Mutating a Minibinder Against a Ferrimonas Sulfurtransferase

The target is a rhodanese-related sulfurtransferase from Ferrimonas: MKTRVFLMLASVVLPTMVNATEAPRTPSKAELLAQLEAKYATKPEKISLREAHGIWQQGDALFFDVNTPELWEDGRVPGAVFFNVADWQALLPEDKEQLMVFYCANRMCLASDYAAEAVWEMGYTNIKLMPDGIYNWRRDGYPYENDEKLASKQNQ

The starting design is a 63-residue minibinder: MDRERRRLLLLMLRLFLRLMLQMEEFLEYRRRNGGGDDDDDIYFYYSQNMQFLLNMFRAFLKQ

The predicted pose of the binder on its target:
């Protein structure tokens, strides 16, 4: 039986006198997640493709591609670093104020969110998410590179 | 256990809970509305998101 709000507001009046506890109920997964999210409230900033492109043009950010190897080989932000590796912590800069932008495929791909949150928990303070990802970056006509283009350039 | 390791473990819990809740919402939606043509994309990204989570924390768990 999913009965949610049986606890009345009457206990609100005397919080400092309470030595007795009402019987706690087991929190749902959603309630547990909300409690954990409140404890770790700050999340990396989400930015638009236009803002991410402006950052890329300035040239002083690290772009981390959190895609599969296949999508990385097919198209990535020029100069991006492939993040989907076992030893991802070794890719992180020593400067914890270094601007970093994380992205993956599109808004259904959450790998970049997870990577950015893990890096944020390690004390990095200048992290952005580009949630629209590489599919929308390419659709909007922004520059990209891939292994085929790089191989052709090097062979010529 | 040091502070960084504890924070990463709590992050793992949060991320797995978030992903599980997303799939539960999808399955509830599918139950009410029947399957659709975009179901394959939803299963694909759920699988990819889960696989990434497992891979990201594999090196951490080997410590």
């Amino acid at each position: 039986m999913k009965t949610r709000v049986f606890l009345m507001l009457a206990s609100v009046v005397l919080p400092t006198m309470v030595n007795a506890t009402e019987a706690p109920r087991t929190p749902s997964k959603a309630e547990l997640l909300a409690q954990l999210e409140a404890k770790y409230a700050t999340k990396p900033e989400k930015i638009s493709l236009r803002e991410a492109h402006g950052i890329w043009q300035q040239g002083d950010a690290l772009f981390f591609d959190v895609n599969t190897p296949e999508l990385w080989e097919d198209g990535r932000v020029p100069g991006a670093v492939f993040f989907n590796v076992a030893d991802w912590q070794a890719l992180l800069p020593e400067d914890k104020e270094q601007l970093m932008v994380f992205y993956c495929a599109n808004r259904m791909c959450l790998a970049s969110d997870y990577a950015a949150e893990a890096v944020w928990e390690m004390g990095y303070t200048n992290i952005k998410l580009m949630p629209d990802g590489i599919y929308n970056w390419r659709r909007d006509g922004y520059p990209y590179e891939n292994d085929e283009k790089l191989a052709s350039k090097q062979n010529q | 256990m040091d502070r960084e390791r504890r924070r990463l473990l709590l992050l793992m819990l949060r991320l797995f809970l978030r992903l599980m809740l997303q799939m539960e919402e999808f399955l509830e939606y599918r139950r009410r509305n029947g399957g659709g043509d975009d179901d394959d994309d939803i299963y694909f990204y759920y699988s990819q998101n889960m696989q990434f989570l497992l891979n990201m924390f594999r090196a951490f768990l080997k410590q």

The binder's first helix initially lies against target residues K29 to Y40 and the helix carrying Y114, E117 and E121. Its second helix reaches the target loops around N84 and M108. All structures and binding effects here are predictions from modelling, not measurements. Each candidate mutates the working design, the best binder so far.

Problem. In the first helix, R14 forms salt bridges with target E37, E117 and E121 and rests on L33, L36 and Y40. In the second, I42 touches target M108. How does R14L/I42V compare with the starting design?

Solution. It is predicted to underperform, and is dropped. V42 still touches target M108, but L14 only grazes K39. Losing a positive charge among glutamates is the likelier cause, though the mutations are not separated.

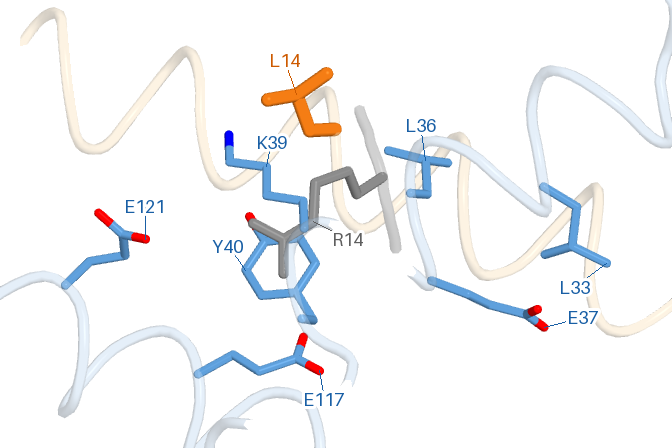
R14L near target E37, E117 and E121, with the old side chain gray, the new one orange and target residues blue. These views use one predicted model apiece and draw its polar contacts as dashes; some don't hold up in repeat predictions, and the text doesn't count them.

Problem. A59, late in the second helix, grazes target A86. What does A59N do to recognition?

Solution. Predicted recognition improves, and A59N is kept. N59 only brushes target A86 and D87, which explains little. The benefit may be indirect, since new hydrogen bonds join binder Q22 to target Y114, and binder N49 and N55 to the target backbone at A111 and N84.

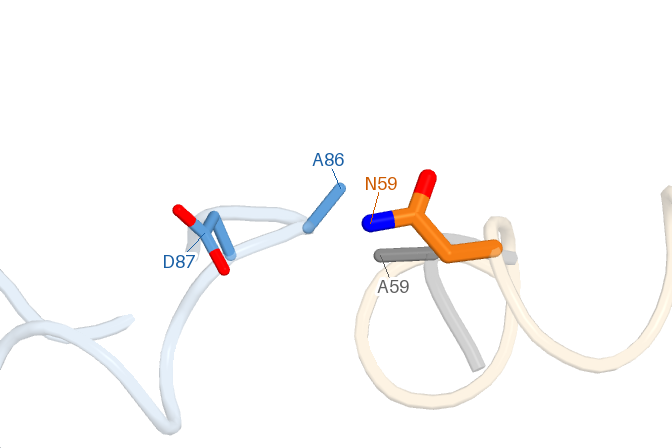
A59N beside target A86 and D87.

Problem. L21, in the first helix, lies against target K29 and L33. Does L21F damage the interface?

Solution. No, predicted binding holds, and the working design stands. F21 keeps target L33 but loses K29, so the larger ring seems to add nothing.

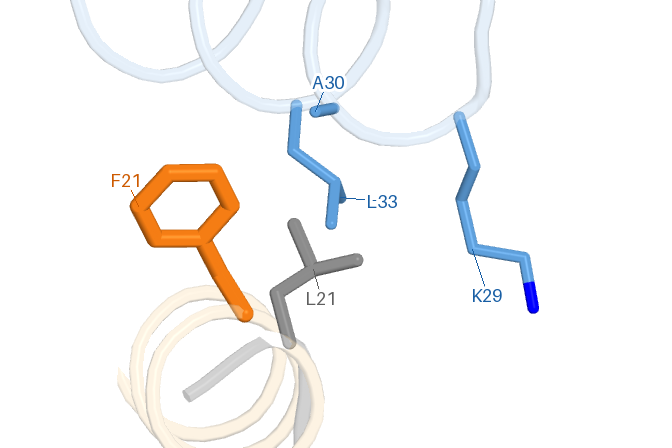
L21F with target K29, A30 and L33.

Problem. First-helix L17 touches target L32, and second-helix R58 touches target A86. Is L17V/R58M favourable?

Solution. No, it is predicted to be unfavourable, and is dropped. Neither new residue makes a lasting contact, and the pose shifts, bringing binder R18, L21 and Q22 onto target Y40. Valine's shorter reach and poorer fit to helices may matter, but either mutation could be responsible.

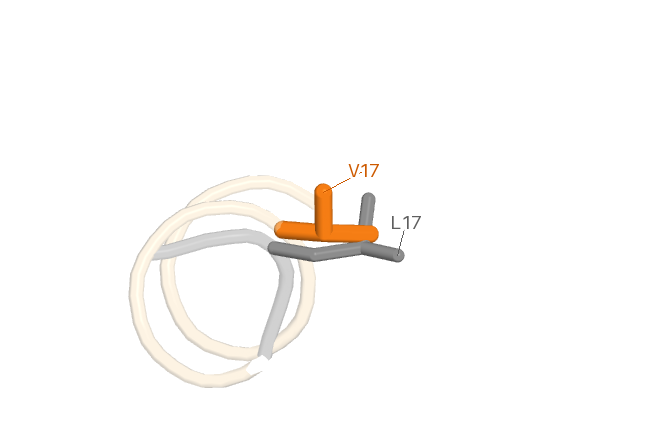
L17V, with the old binder overlaid on the new pose and no target residue close enough to draw.

Problem. F52, in the second helix, nestles among target V66, N84, A111, Y114 and A115. How does F52M compare with the working design?

Solution. It is predicted to underperform, so F52 stays. Methionine keeps target V66, N84 and A111 but loses Y114 and A115. A flexible chain probably fills this largely hydrophobic pocket less well than a broad ring.

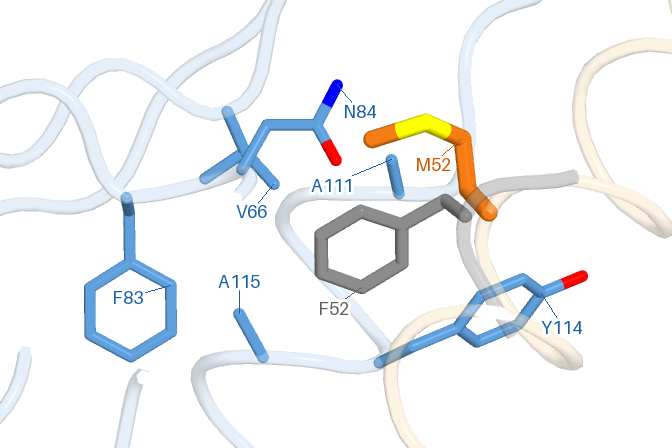
F52M among target V66, N84, A111, Y114 and A115.

Problem. In the second helix, D41 grazes target M108, while N49 rests on target L110 and hydrogen-bonds to the backbone of L110 and A111. How does D41E/N49S affect recognition?

Solution. Modelled recognition improves, and both mutations are kept. The longer E41 settles against target M108, and S49 retains the bond to L110. Binder L19, Y46 and F52 gain contacts with target Y114, L110 and F83, respectively. Longer reach at 41 or a closer fit at 49 could explain the gain.

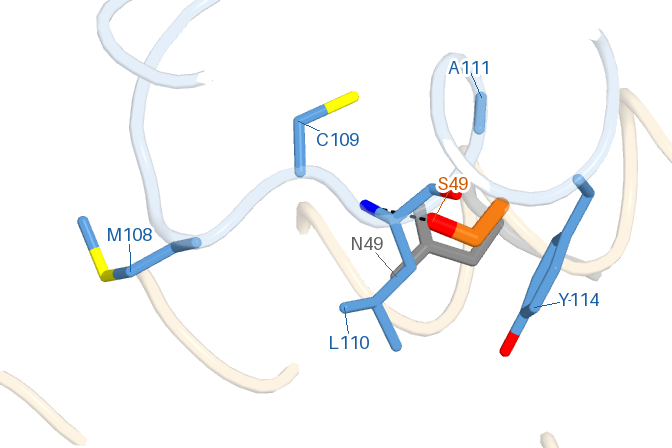
N49S beside target M108, C109, L110 and A111.

Problem. N55, in the second helix, hydrogen-bonds to target N84, including its backbone, and touches V85. Does N55M harm the interface?

Solution. No, binding is expected to hold, and N55 stays. Methionine gives up the hydrogen bonds but lies against target V85 and A86, so nonpolar contact may compensate.

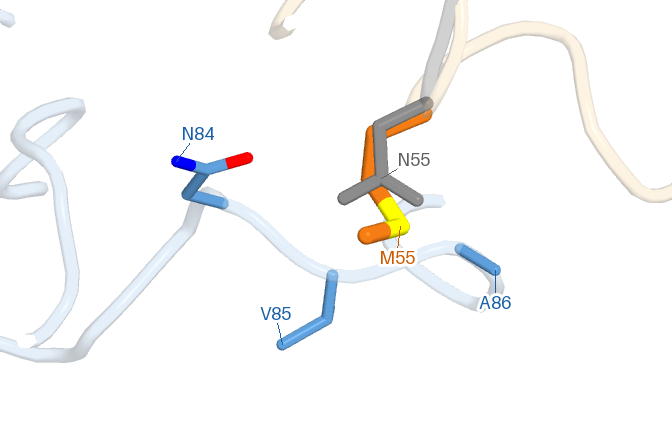
N55M beside target N84, V85 and A86.

Problem. R58 leans on target A86 from the second helix. Is R58S a favourable change?

Solution. It is predicted to be neutral, and is not kept. Serine hardly reaches target A86, suggesting that arginine's contact and charge contribute little.

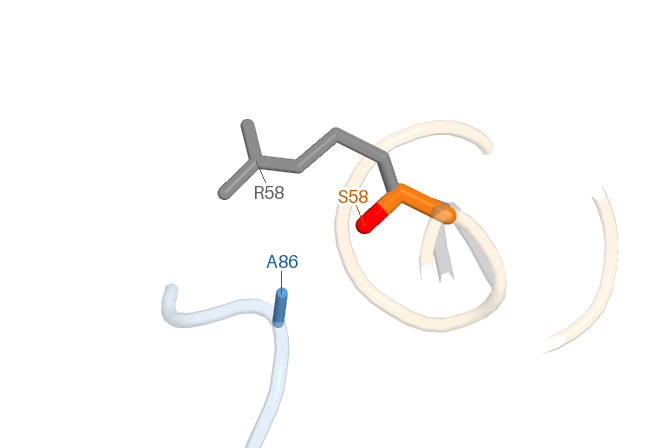
R58S near target A86.

Problem. Y45, in the second helix, covers target A105, N106, M108 and C109 and hydrogen-bonds to N106. How does Y45F compare with the working design?

Solution. It is predicted to match it, and Y45 stays. Phenylalanine loses the hydrogen bond but covers the same four residues, so the hydroxyl appears dispensable.

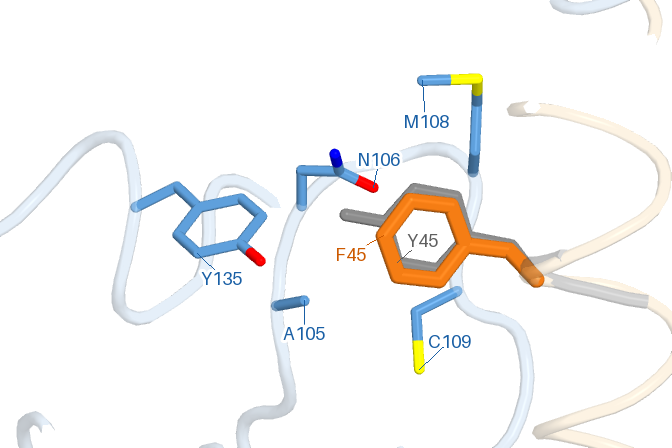
Y45F against target A105, N106, M108 and C109.

Problem. Binder N55 still hydrogen-bonds to target N84 and touches V85. What does N55K do to recognition?

Solution. Predicted recognition suffers, and the candidate is dropped. Lysine keeps the hydrogen bonds and lies along target N84, V85 and A86, so these contacts do not explain the loss. Since uncharged methionine is tolerated, partly burying a positive charge may be the cost.

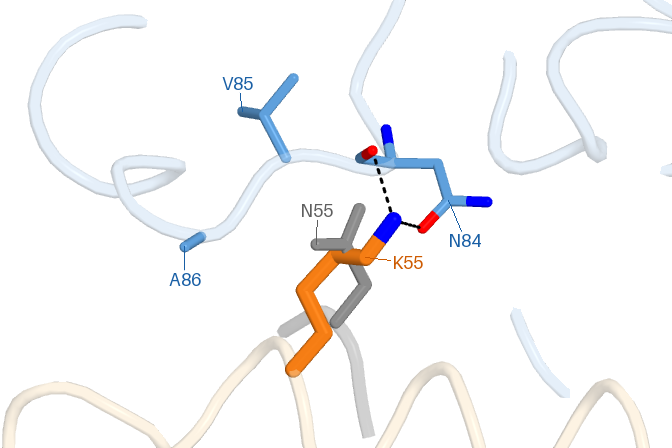
N55K beside target N84, V85 and A86.

Problem. Binder F52 now contacts target V66, F83, N84, A111 and A115, and binder R58 touches target A86. Does F52V/R58V damage the interface?

Solution. Yes, predicted binding suffers, and neither is kept. V58 still touches target A86, but V52 reaches only N84 and A111. Given the results for F52M and R58S, an underfilled pocket at 52 is the likelier cause.

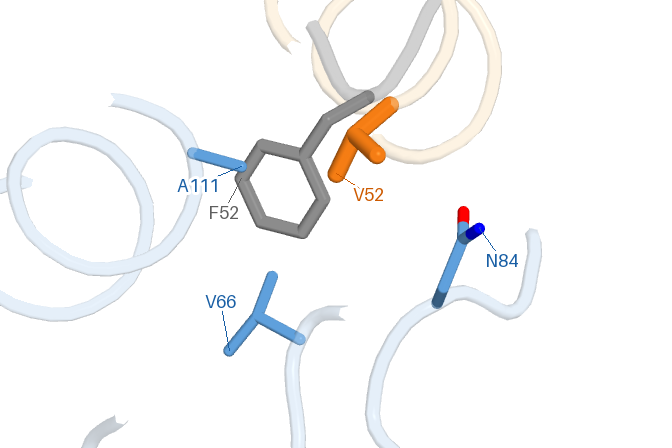
F52V with target V66, N84 and A111.

Problem. L19, in the first helix, rests on target Y114. Is L19A favourable?

Solution. Yes, it is predicted to be favourable, and joins the working design. Alanine still touches target Y114, while binder Y46 gains target L36 and binder S49 settles against target A111. The smaller side chain may let the binder seat more snugly.

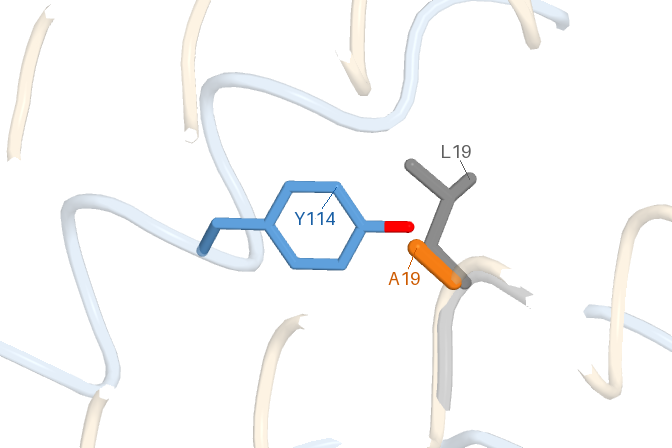
L19A beside target Y114.

Problem. Binder R14 now forms salt bridges with target E117 and E121. How does R14I compare with the working design?

Solution. It is predicted to underperform, so R14 stays. Isoleucine lies against target L36 and Y40 in a shifted pose, and binder A19 loses target Y114. Although binder R7 now pairs with target E121, the salt bridges from R14 probably help position the first helix, consistent with R14L/I42V.

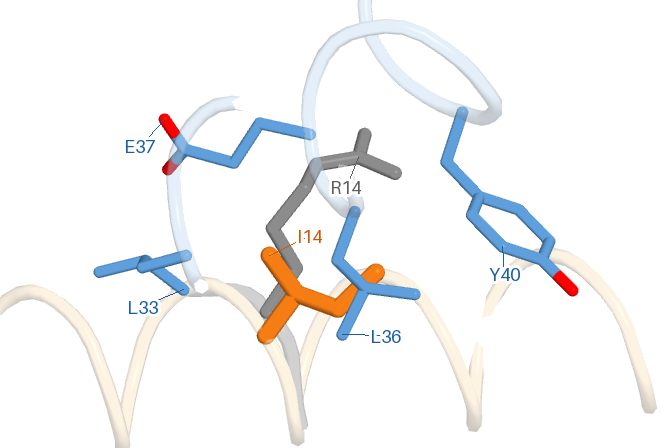
R14I near target L33, L36, E37 and Y40, with the old binder overlaid on the new pose.

Problem. R5, early in the first helix, has no lasting target contact. What does R5K do to recognition?

Solution. Predicted recognition is essentially unchanged, and R5 stays. Lysine keeps the charge and likewise makes no lasting contact.

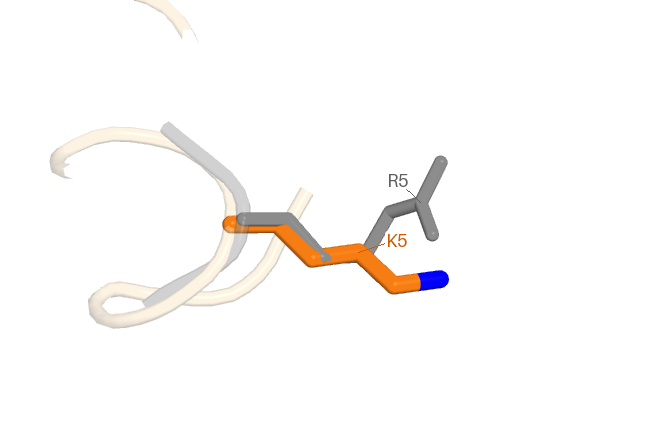
R5K, with no target residue close enough to draw.

Problem. Binder Y45 now covers target A105, N106, M108 and C109 without a hydrogen bond. Does Y45F harm this version of the interface?

Solution. No, modelled binding holds, and the working design stands. Phenylalanine preserves all four contacts, again suggesting that the ring does the work.

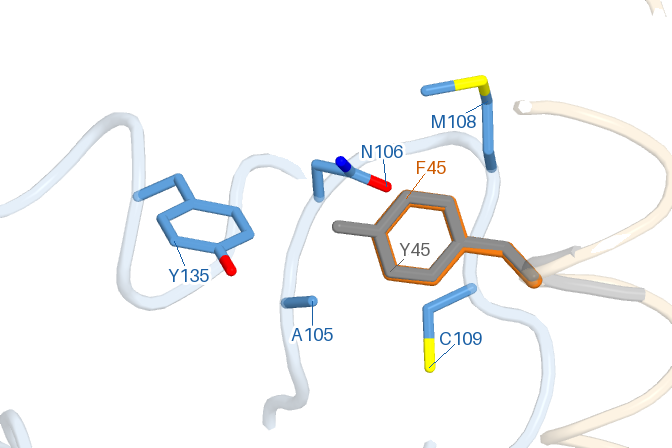
Y45F with target A105, N106, M108, C109 and Y135.

Problem. First-helix L11 touches target A118 and E121, and second-helix Y46 spans target L36 and L110. Is L11V/Y46H favourable?

Solution. No, the prediction is unfavourable, and both are dropped. V11 keeps its contacts, but H46 and binder Q22 both lose target L36. A smaller, more polar ring may suit the two leucines poorly, though valine could share the blame.

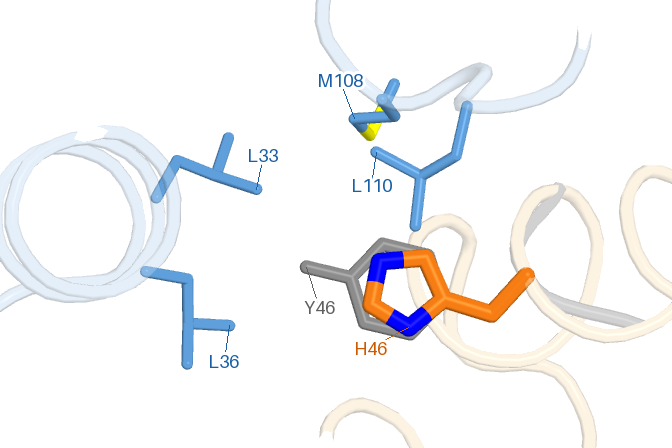
Y46H near target L33, L36, M108 and L110.

Problem. The ring of binder Y45 lies across target A105, N106, M108 and C109. How does Y45G compare with the working design?

Solution. It is predicted to underperform, and is dropped. Glycine only skims target M108 and C109, and binder Y46 loses target L36. With phenylalanine tolerated, the missing ring is the likely cause, and glycine may also loosen the helix.

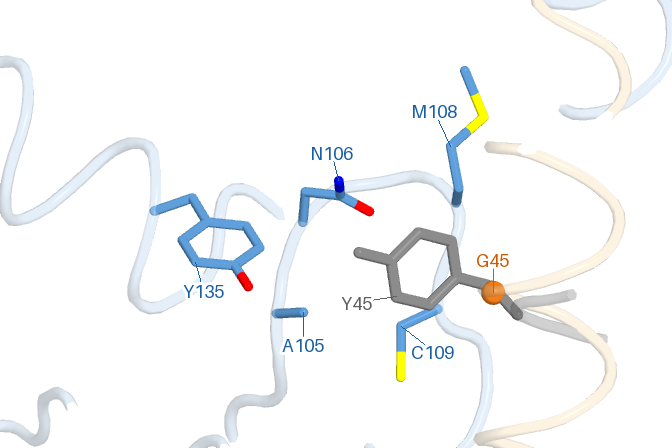
Y45G beside target A105, N106, M108 and C109.

Problem. Binder S49 sits against target L110 and A111 and hydrogen-bonds to their backbone. What does S49Y do to recognition?

Solution. Predicted recognition suffers greatly, so S49 stays. Tyrosine bonds to the target backbone at M108, C109 and L110 and touches Y114, but binder L15 loses target E117, and binder R18 and L21 lose target Y40. Its bulk probably disturbs the seating of the first helix.

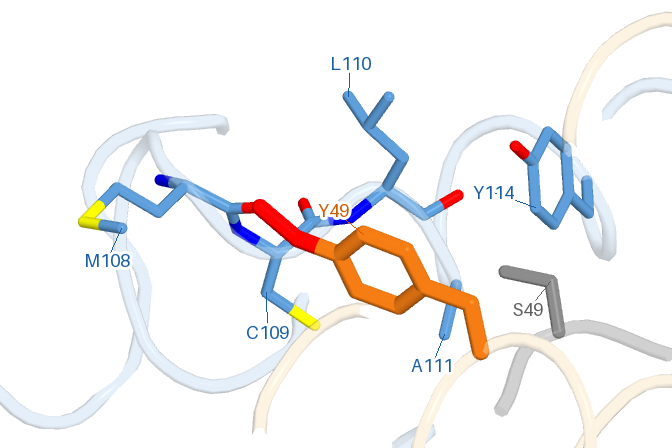
S49Y among target M108, C109, L110, A111 and Y114.

The best design carries L19A/D41E/N49S/A59N and is predicted to bind far better than the start, with a confidently modelled interface: MDRERRRLLLLMLRLFLRAMLQMEEFLEYRRRNGGGDDDDEIYFYYSQSMQFLLNMFRNFLKQ

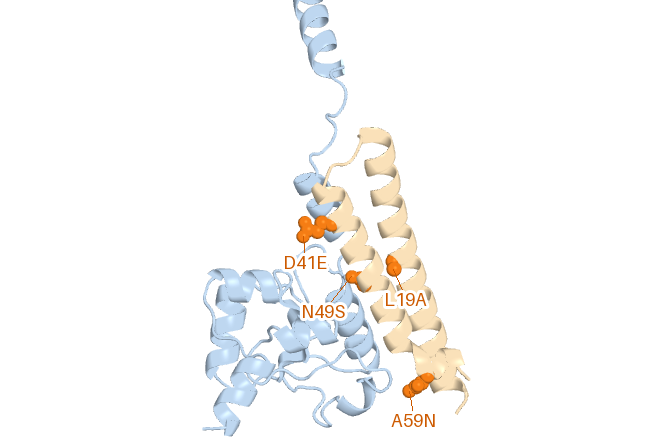
The final complex, with the target pale blue, the binder pale orange and side chains that differ from the start as orange spheres.

Against this target, the predictions favour two aromatic anchors on the binder's second helix: phenylalanine at 52, in the pocket around target V66, A111 and A115, and tyrosine or phenylalanine at 45, over the target loop from A105 to C109. On the first helix, they favour arginine at 14, facing target E117 and E121, and alanine over leucine at 19, against target Y114. Support from paired mutations is less certain, but points to a small hydrogen-bonding residue at 49, glutamate at 41 and tyrosine at 46. Asparagine at 59 is favoured, perhaps indirectly, while positions 5, 21 and 58 tolerate some change. The predictions argue against shrinking the aromatic anchors, replacing R14 with a hydrophobic residue, placing lysine at 55 and, above all, crowding position 49 with a bulky ring.